# Nanobody mutations against an antibiotic biosynthesis monooxygenase

The target, an antibiotic biosynthesis monooxygenase from Pseudomonadota: MTHLIAIAATARAKANRSEELGAAFMALVAPSRAEPGSIVYELHRSTQDADLWMVYEVWASQEAFDAHLATAHLQAFLGRAPELVEGDIDIQPFVPLTRAP

The starting nanobody, numbered sequentially along its chain: EVQLAESGGGLVEPGGSLRLSCAASGRFRFIYSMGWGRQAPGKQRELVATISYDGRTKYVDSVKGRFTISRDNAKNTVYLQMNSLKPEDTAVYYCNALATLEDGSMRFSWGQGTQVTVSS

Predicted complex (target, then binder):
């Protein structure tokens, strides 16, 4: 049985790089939404900390999420992360409990 | 936390070979995937190769057929065998890892890098 997987991916921008990080995240949205098994892919910016960004994602399966991690568009973003992101990217997996099919 | 330690860089003539290693240590449950990126002066870092815990690999086109990524899951170590090296392969090579931490969360991290120089 295939289970939906939700992801909250969070990154904090380096000093004076928040707009650039946001643009790099924005460039992921359309290609990620076009991937097989992408259900939700939404970029967010914190209302309390302008350097804090979050992508909420829902994938049809673990296999779909694993494939997302290997795509050229995500790999290109991850290559830029050391210049844009303070520290590591935090990736929290969840089981969606209330999402209708 | 995940610490990544690269080694194996150096100076090599065109056509030569190098083998990079990167060991992961620290507080984590396991390493889901490991990989290598590289950054030449004045350029953005690019992903070179990735290997999942079950051995599936991906490569950027410019290194296919020349580079081989492998991992030893027991040692939490990833390797990059680089053959037929070209001057355009000159870069700092950075290890990366996607780890599951003890609390179940995941973290994507980069190492400090090792210099590879290919000069005639």

All structures and outcomes here are computed predictions, and none has been tested in the laboratory.

## CDR1 and a target helix

Q: Is mutating the binder's Ser33 to Tyr beneficial, detrimental or neutral?

A: Beneficial, by prediction. The starting design has no reliable placement on the target, whereas Tyr33 rests against Leu69 in a target helix. The ring probably offers this leucine a nonpolar surface that serine cannot. This design becomes the reference, the best so far, on which further mutations are made.

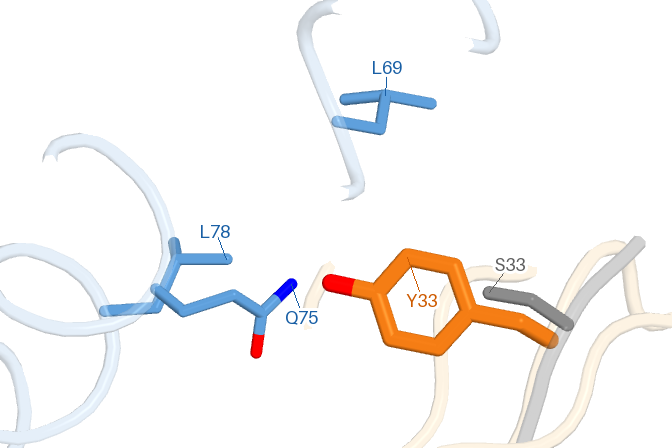
Ser33 to Tyr near target Leu69, Gln75 and Leu78, with the old side chain gray, the new one orange and target residues blue. Only one of the repeated predictions is pictured each time, with dashes for its possible hydrogen bonds; a bond that most other predictions lack is treated as absent in the text.

## CDR3 and the target around Asp88

Q: Does Arg107 to Glu, in the binder's CDR3, help or hurt?

A: It hurts badly in the prediction. Arg107 lies against Asp88 in a target loop, and with glutamate the binder has no dependable pose. Placing a negative charge beside an aspartate likely causes repulsion.

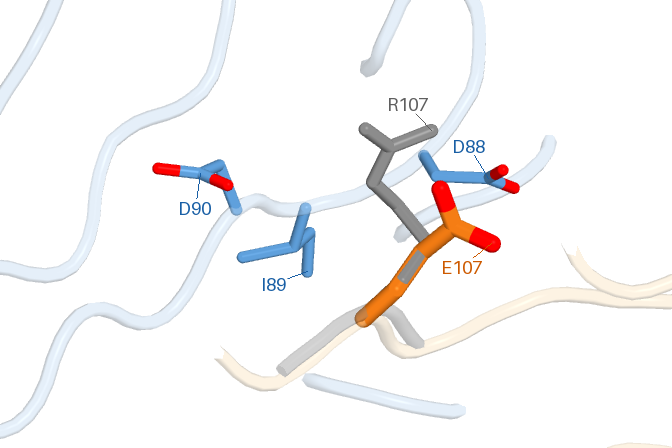
Arg107 to Glu beside target Asp88, Ile89 and Asp90.

Q: Does Arg107 to Leu make this a better binder?

A: No, it is predicted to be far worse. The pose that sets Arg107 against the target's Asp88 again becomes uncertain. Leucine is uncharged, so repulsion cannot be the whole story: this acidic patch seems to need something arginine supplies, probably positive charge and reach.

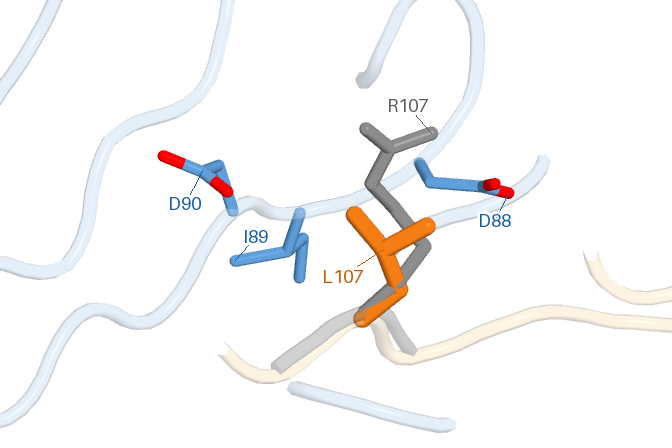
Arg107 to Leu beside target Asp88, Ile89 and Asp90.

Q: With Ser105 to Leu, Arg107 to Tyr and Ser109 to Arg, does the binder become less sticky?

A: Yes, far less sticky, as modelled. In the reference, Ser105 grazes the target strand from Asp90 to Pro93, Arg107 meets Asp88, and Ser109 hydrogen-bonds to that aspartate. The mutant finds no convincing placement. A nearby arginine at 109 does not rescue it, though the mutations cannot be judged separately.

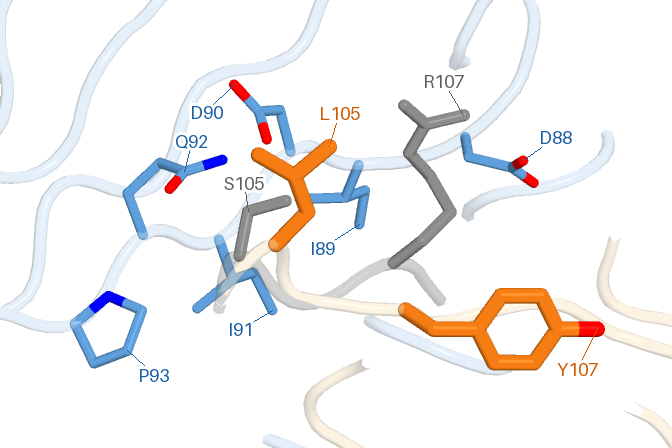
Ser105 to Leu and Arg107 to Tyr along target residues Asp88 to Pro93.

Q: Do Thr50 to Val, Ser105 to Tyr and Arg107 to Asn strengthen, weaken or preserve binding?

A: They weaken it greatly, by this estimate. Thr50 in CDR2 only brushes the target's Gln75, and Ser105 is similarly marginal. Losing Arg107 beside Asp88 is therefore a plausible, though unisolated, reason why the pose becomes unreliable.

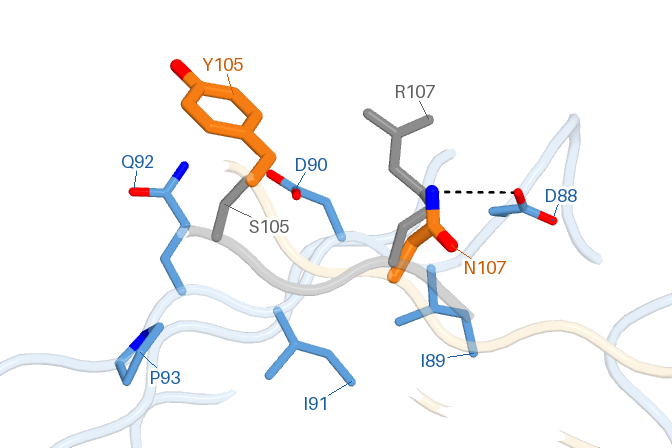
Arg107 to Asn and Ser105 to Tyr along target residues Asp88 to Pro93.

## CDR2

Q: Which label fits the binder's Tyr53 to Arg: beneficial, detrimental or neutral?

A: Neutral, in the prediction. Neither side chain keeps a lasting contact with the target, which fits the lack of change. The reference retains Tyr53.

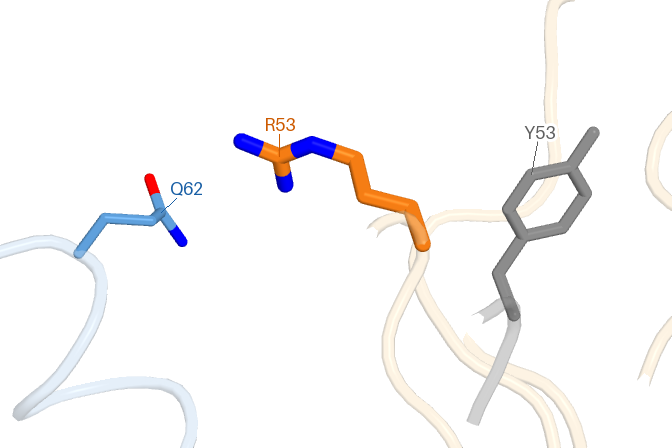
Tyr53 to Arg, shown with target Gln62.

## CDR1 and CDR3 across helix and strand

Q: Do Tyr33 to Leu, Leu98 to Val and Ser109 to Gly help or hurt?

A: They are predicted to hurt. In the reference, Tyr33 leans on the target's Leu69, Leu98 in CDR3 just reaches Leu69 and Ile91, and Ser109 hydrogen-bonds to Asp88. The mutant has no trustworthy pose. Every replacement is smaller, so lost packing and the missing serine hydroxyl could both contribute.

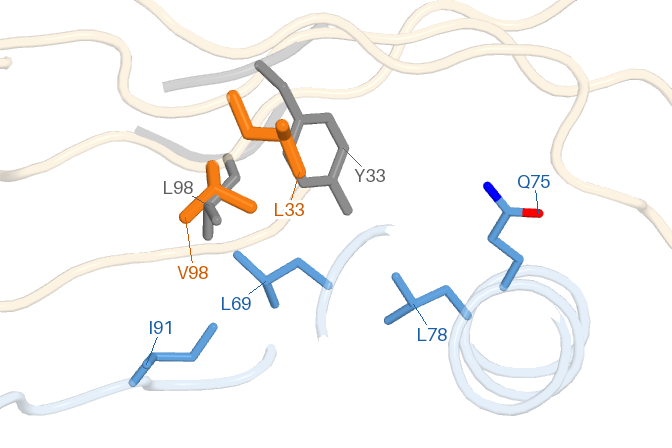
Tyr33 to Leu and Leu98 to Val near target Leu69, Gln75, Leu78 and Ile91.

Q: Does Ser105 to His make this a better binder?

A: Yes, by prediction it does. Where serine only skims the target strand, histidine packs against Asp90 and Gln92 and hydrogen-bonds to them. Its polar ring appears to have the reach and chemistry these side chains need. This design, with Tyr33 and His105, becomes the reference.

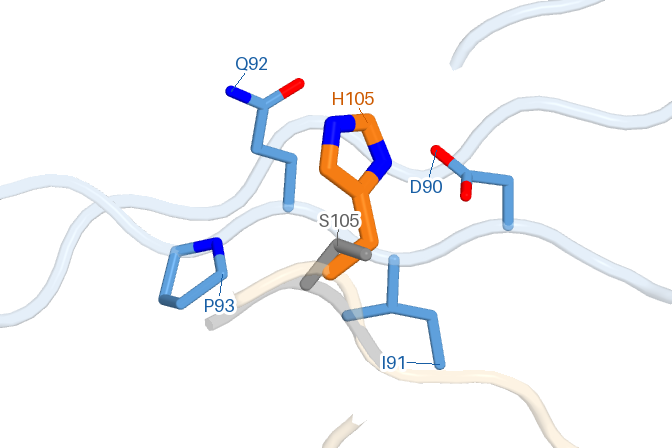
Ser105 to His beside target Asp90, Ile91, Gln92 and Pro93.

Q: Is the binder less sticky with Tyr33 to Arg, Gly104 to Arg and Arg107 to Val?

A: Yes, it is expected to be much less sticky. In the current reference, Tyr33 contacts the target's Leu69 and hydrogen-bonds to Gln75, Gly104 grazes Pro93, and Arg107 lies across Asp88 and Asp90, forming a salt bridge with the latter. The mutant cannot be placed with confidence. Blame is hard to divide, but added positive charge elsewhere again fails to make up for Arg107.

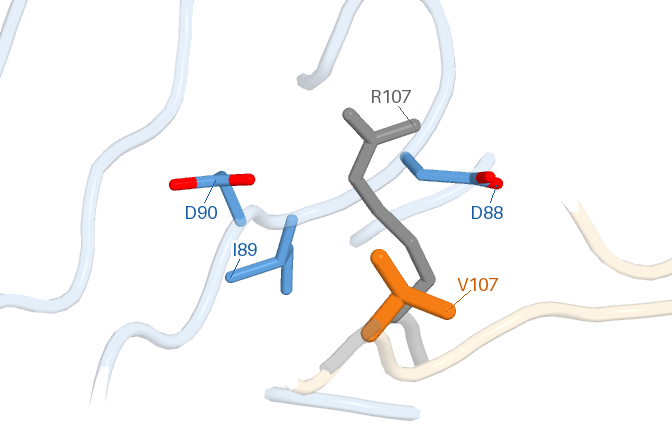
Arg107 to Val beside target Asp88, Ile89 and Asp90.

## The target's nonpolar surface

Q: What is the best estimate for Lys58 to Ile, Leu98 to Ile and Phe108 to Leu: is binding strengthened, weakened or preserved?

A: Strengthened, by this estimate. In CDR2, Ile58 sits on the target's Ala70 as lysine did. In CDR3, Ile98 settles against Leu69 and Ile91, which leucine only brushed. Leu108 keeps phenylalanine's contact with Leu78 and its backbone hydrogen bond to Ile89, and adds packing against Ile89.

The binder's framework residue Trp110 gives up a hydrogen bond to the Leu78 backbone but gains contact with Ala81, Val85 and Ile89. A closer nonpolar fit is the likely explanation, although no single mutation can take the credit. All three join Tyr33 and His105 in the new reference.

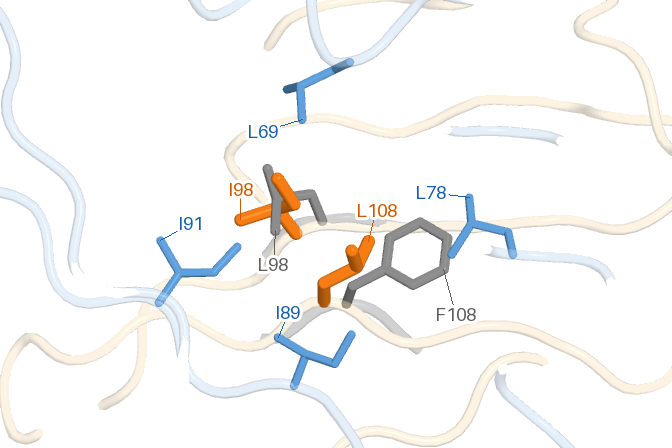
Phe108 to Leu and Leu98 to Ile among target Leu69, Leu78, Ile89 and Ile91.

## CDR2 and CDR1

Q: On this reference, is Tyr53 to Arg beneficial, detrimental or neutral?

A: Detrimental, according to the prediction. Neither residue engages the target steadily, so the contacts do not explain the drop. A mutation that is neutral in one design need not be neutral in another.

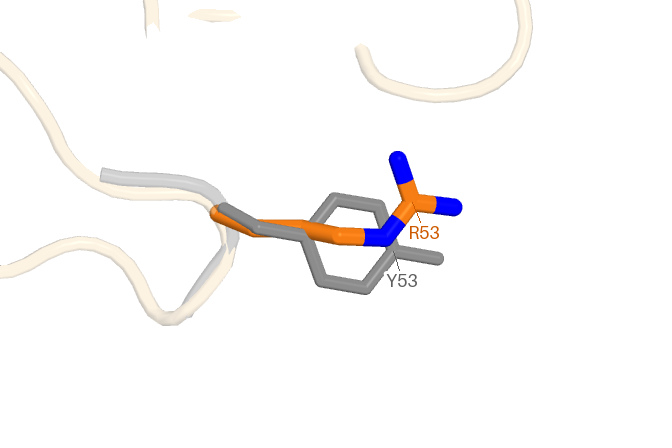
Tyr53 to Arg, with the old binder laid onto the new pose and no target residue close enough to draw.

Q: Does Tyr32 to Trp, in CDR1, help or hurt?

A: It hurts a great deal, as computed. Tyr32 hydrogen-bonds to Gln62 and Asp66 on a target helix, while tryptophan holds no stable contact. The binder's Tyr33 picks up a hydrogen bond to Asp66, but Ile98 loses its packing against Ile91. An aromatic ring alone seems insufficient without tyrosine's well-placed hydroxyl.

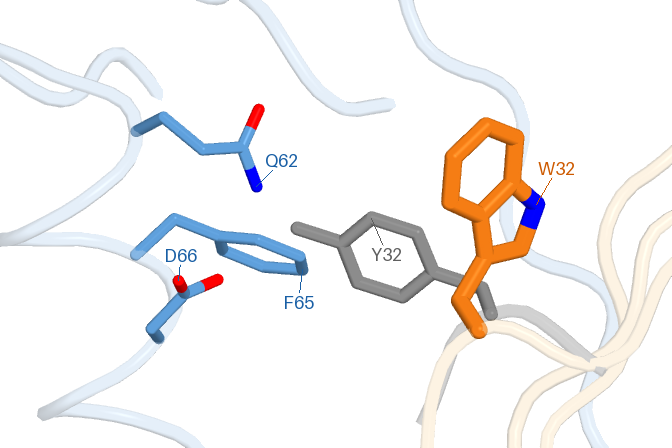
Tyr32 to Trp near target Gln62, Phe65 and Asp66.

## CDR3 and CDR2 at the strand and helix

Q: Do Thr50 to Val, Glu102 to Tyr and Arg107 to Lys make a better binder?

A: No, a worse one is predicted. Position 50 brushes the target's Ala70 either way, and position 102 stays without lasting contact. Arg107 now forms salt bridges with Asp88 and Asp90, while lysine touches these aspartates but bridges only to Asp90. Arginine's broad guanidinium group may span them better, though the other mutations could also matter.

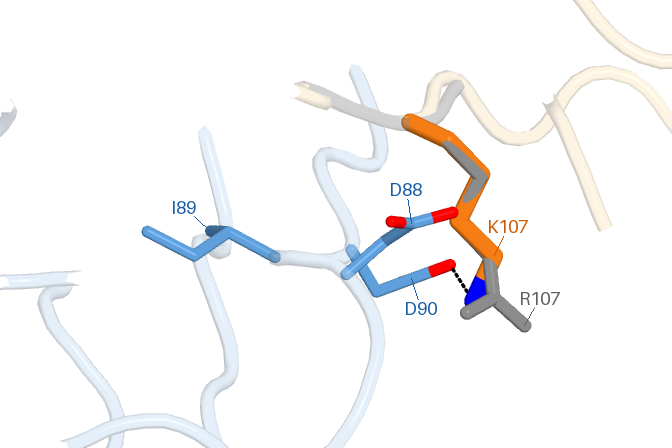
Arg107 to Lys beside target Asp88, Ile89 and Asp90.

Q: Does His105 to Tyr leave the binder less sticky?

A: Yes, less sticky in the model. Here His105 packs against the target's Asp90 and Gln92 and hydrogen-bonds to Asp90. Tyrosine packs against and bonds to Gln92 alone. Elsewhere, Leu108 gains contact with Ile91 and Ile58 slips off Ala70. Histidine's advantage probably lies in engaging Asp90.

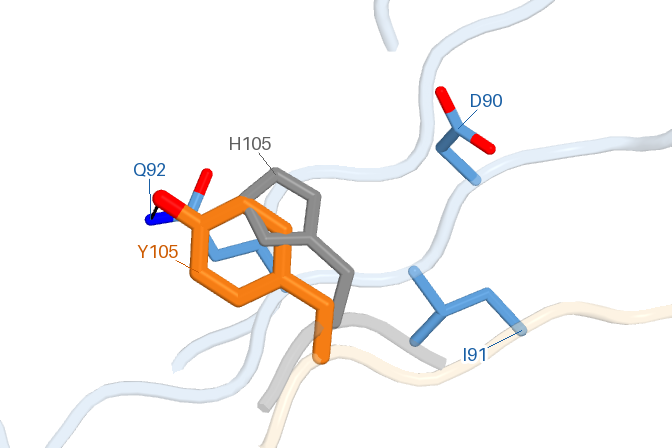
His105 to Tyr beside target Asp90, Ile91 and Gln92.

Q: Would Thr50 to Val, Tyr53 to Arg and Arg107 to Lys strengthen, weaken or preserve binding?

A: They weaken it sharply, by this estimate. Val50 grazes the target's Gln75 as well as Ala70, position 53 remains unengaged, and Lys107 again lacks the salt bridge to Asp88. New packing of the binder's Tyr32 against Phe65 does not compensate. Arg53 is unfavorable alone on this reference, so its cost may add to that of the lost bridge.

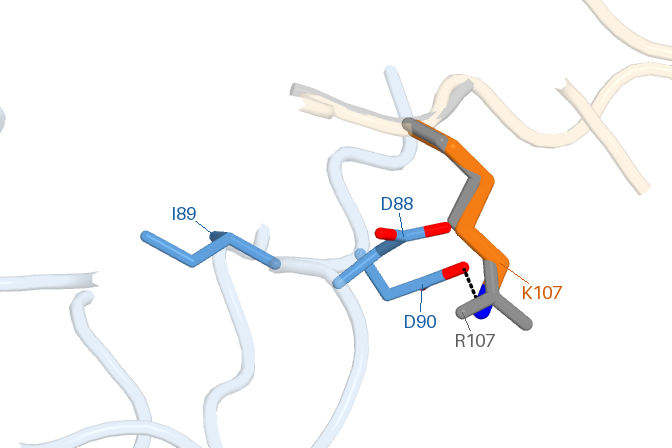
Arg107 to Lys with target Asp88, Ile89 and Asp90.

## CDR1 at Gln62 and Asp66

Q: How should Tyr32 to Leu be labelled: beneficial, detrimental or neutral?

A: Detrimental, by prediction, though less so than tryptophan. Leucine cannot make tyrosine's hydrogen bonds to the target's Gln62 and Asp66, and Ile98 again loses contact with Ile91. Both replacements suggest that Tyr32 helps seat the wider interface.

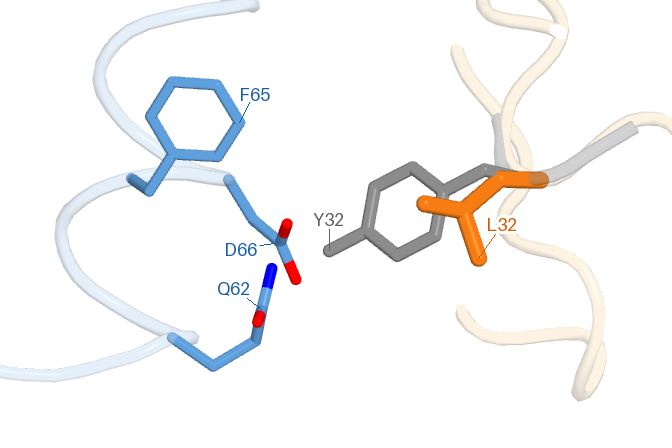
Tyr32 to Leu near target Gln62, Phe65 and Asp66.

## The whole interface

The best design carries Ser33 to Tyr, Lys58 to Ile, Leu98 to Ile, Ser105 to His and Phe108 to Leu. It is predicted to be far better than the start, with moderate confidence in its interface.

Its sequence: EVQLAESGGGLVEPGGSLRLSCAASGRFRFIYYMGWGRQAPGKQRELVATISYDGRTIYVDSVKGRFTISRDNAKNTVYLQMNSLKPEDTAVYYCNAIATLEDGHMRLSWGQGTQVTVSS

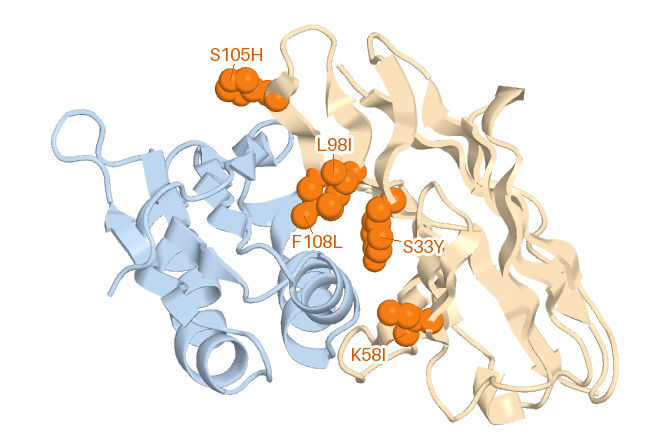
The final complex, with the target pale blue, the binder pale orange and side chains that differ from the start as orange spheres.

Along the target's strand and adjoining loop, the predictions favor polar partners: His105 at Asp90 and Gln92, Arg107 bridging Asp88 and Asp90, and Ser109 bonding to Asp88. The backbones of the binder's Met106 and Leu108 pair with Ile91 and Ile89.

On the target's nonpolar surface, they favor close hydrophobic packing, with Tyr33 on Leu69, Ile58 on Ala70, Ile98 against Leu69 and Ile91, and Leu108 and Trp110 around Leu78 and Ile89. At Gln62 and Asp66 they favor the hydrogen bonds of Tyr32. The binder's Arg56 also pairs with Asp66, and its framework Arg45 and Leu47 meet the helix around Gln75, though these positions are untested.

The predictions argue most consistently against replacing Arg107, since even designs with lysine there fare worse. They also disfavor tryptophan or leucine at 32, tyrosine in place of His105 and, in the best design, arginine at 53.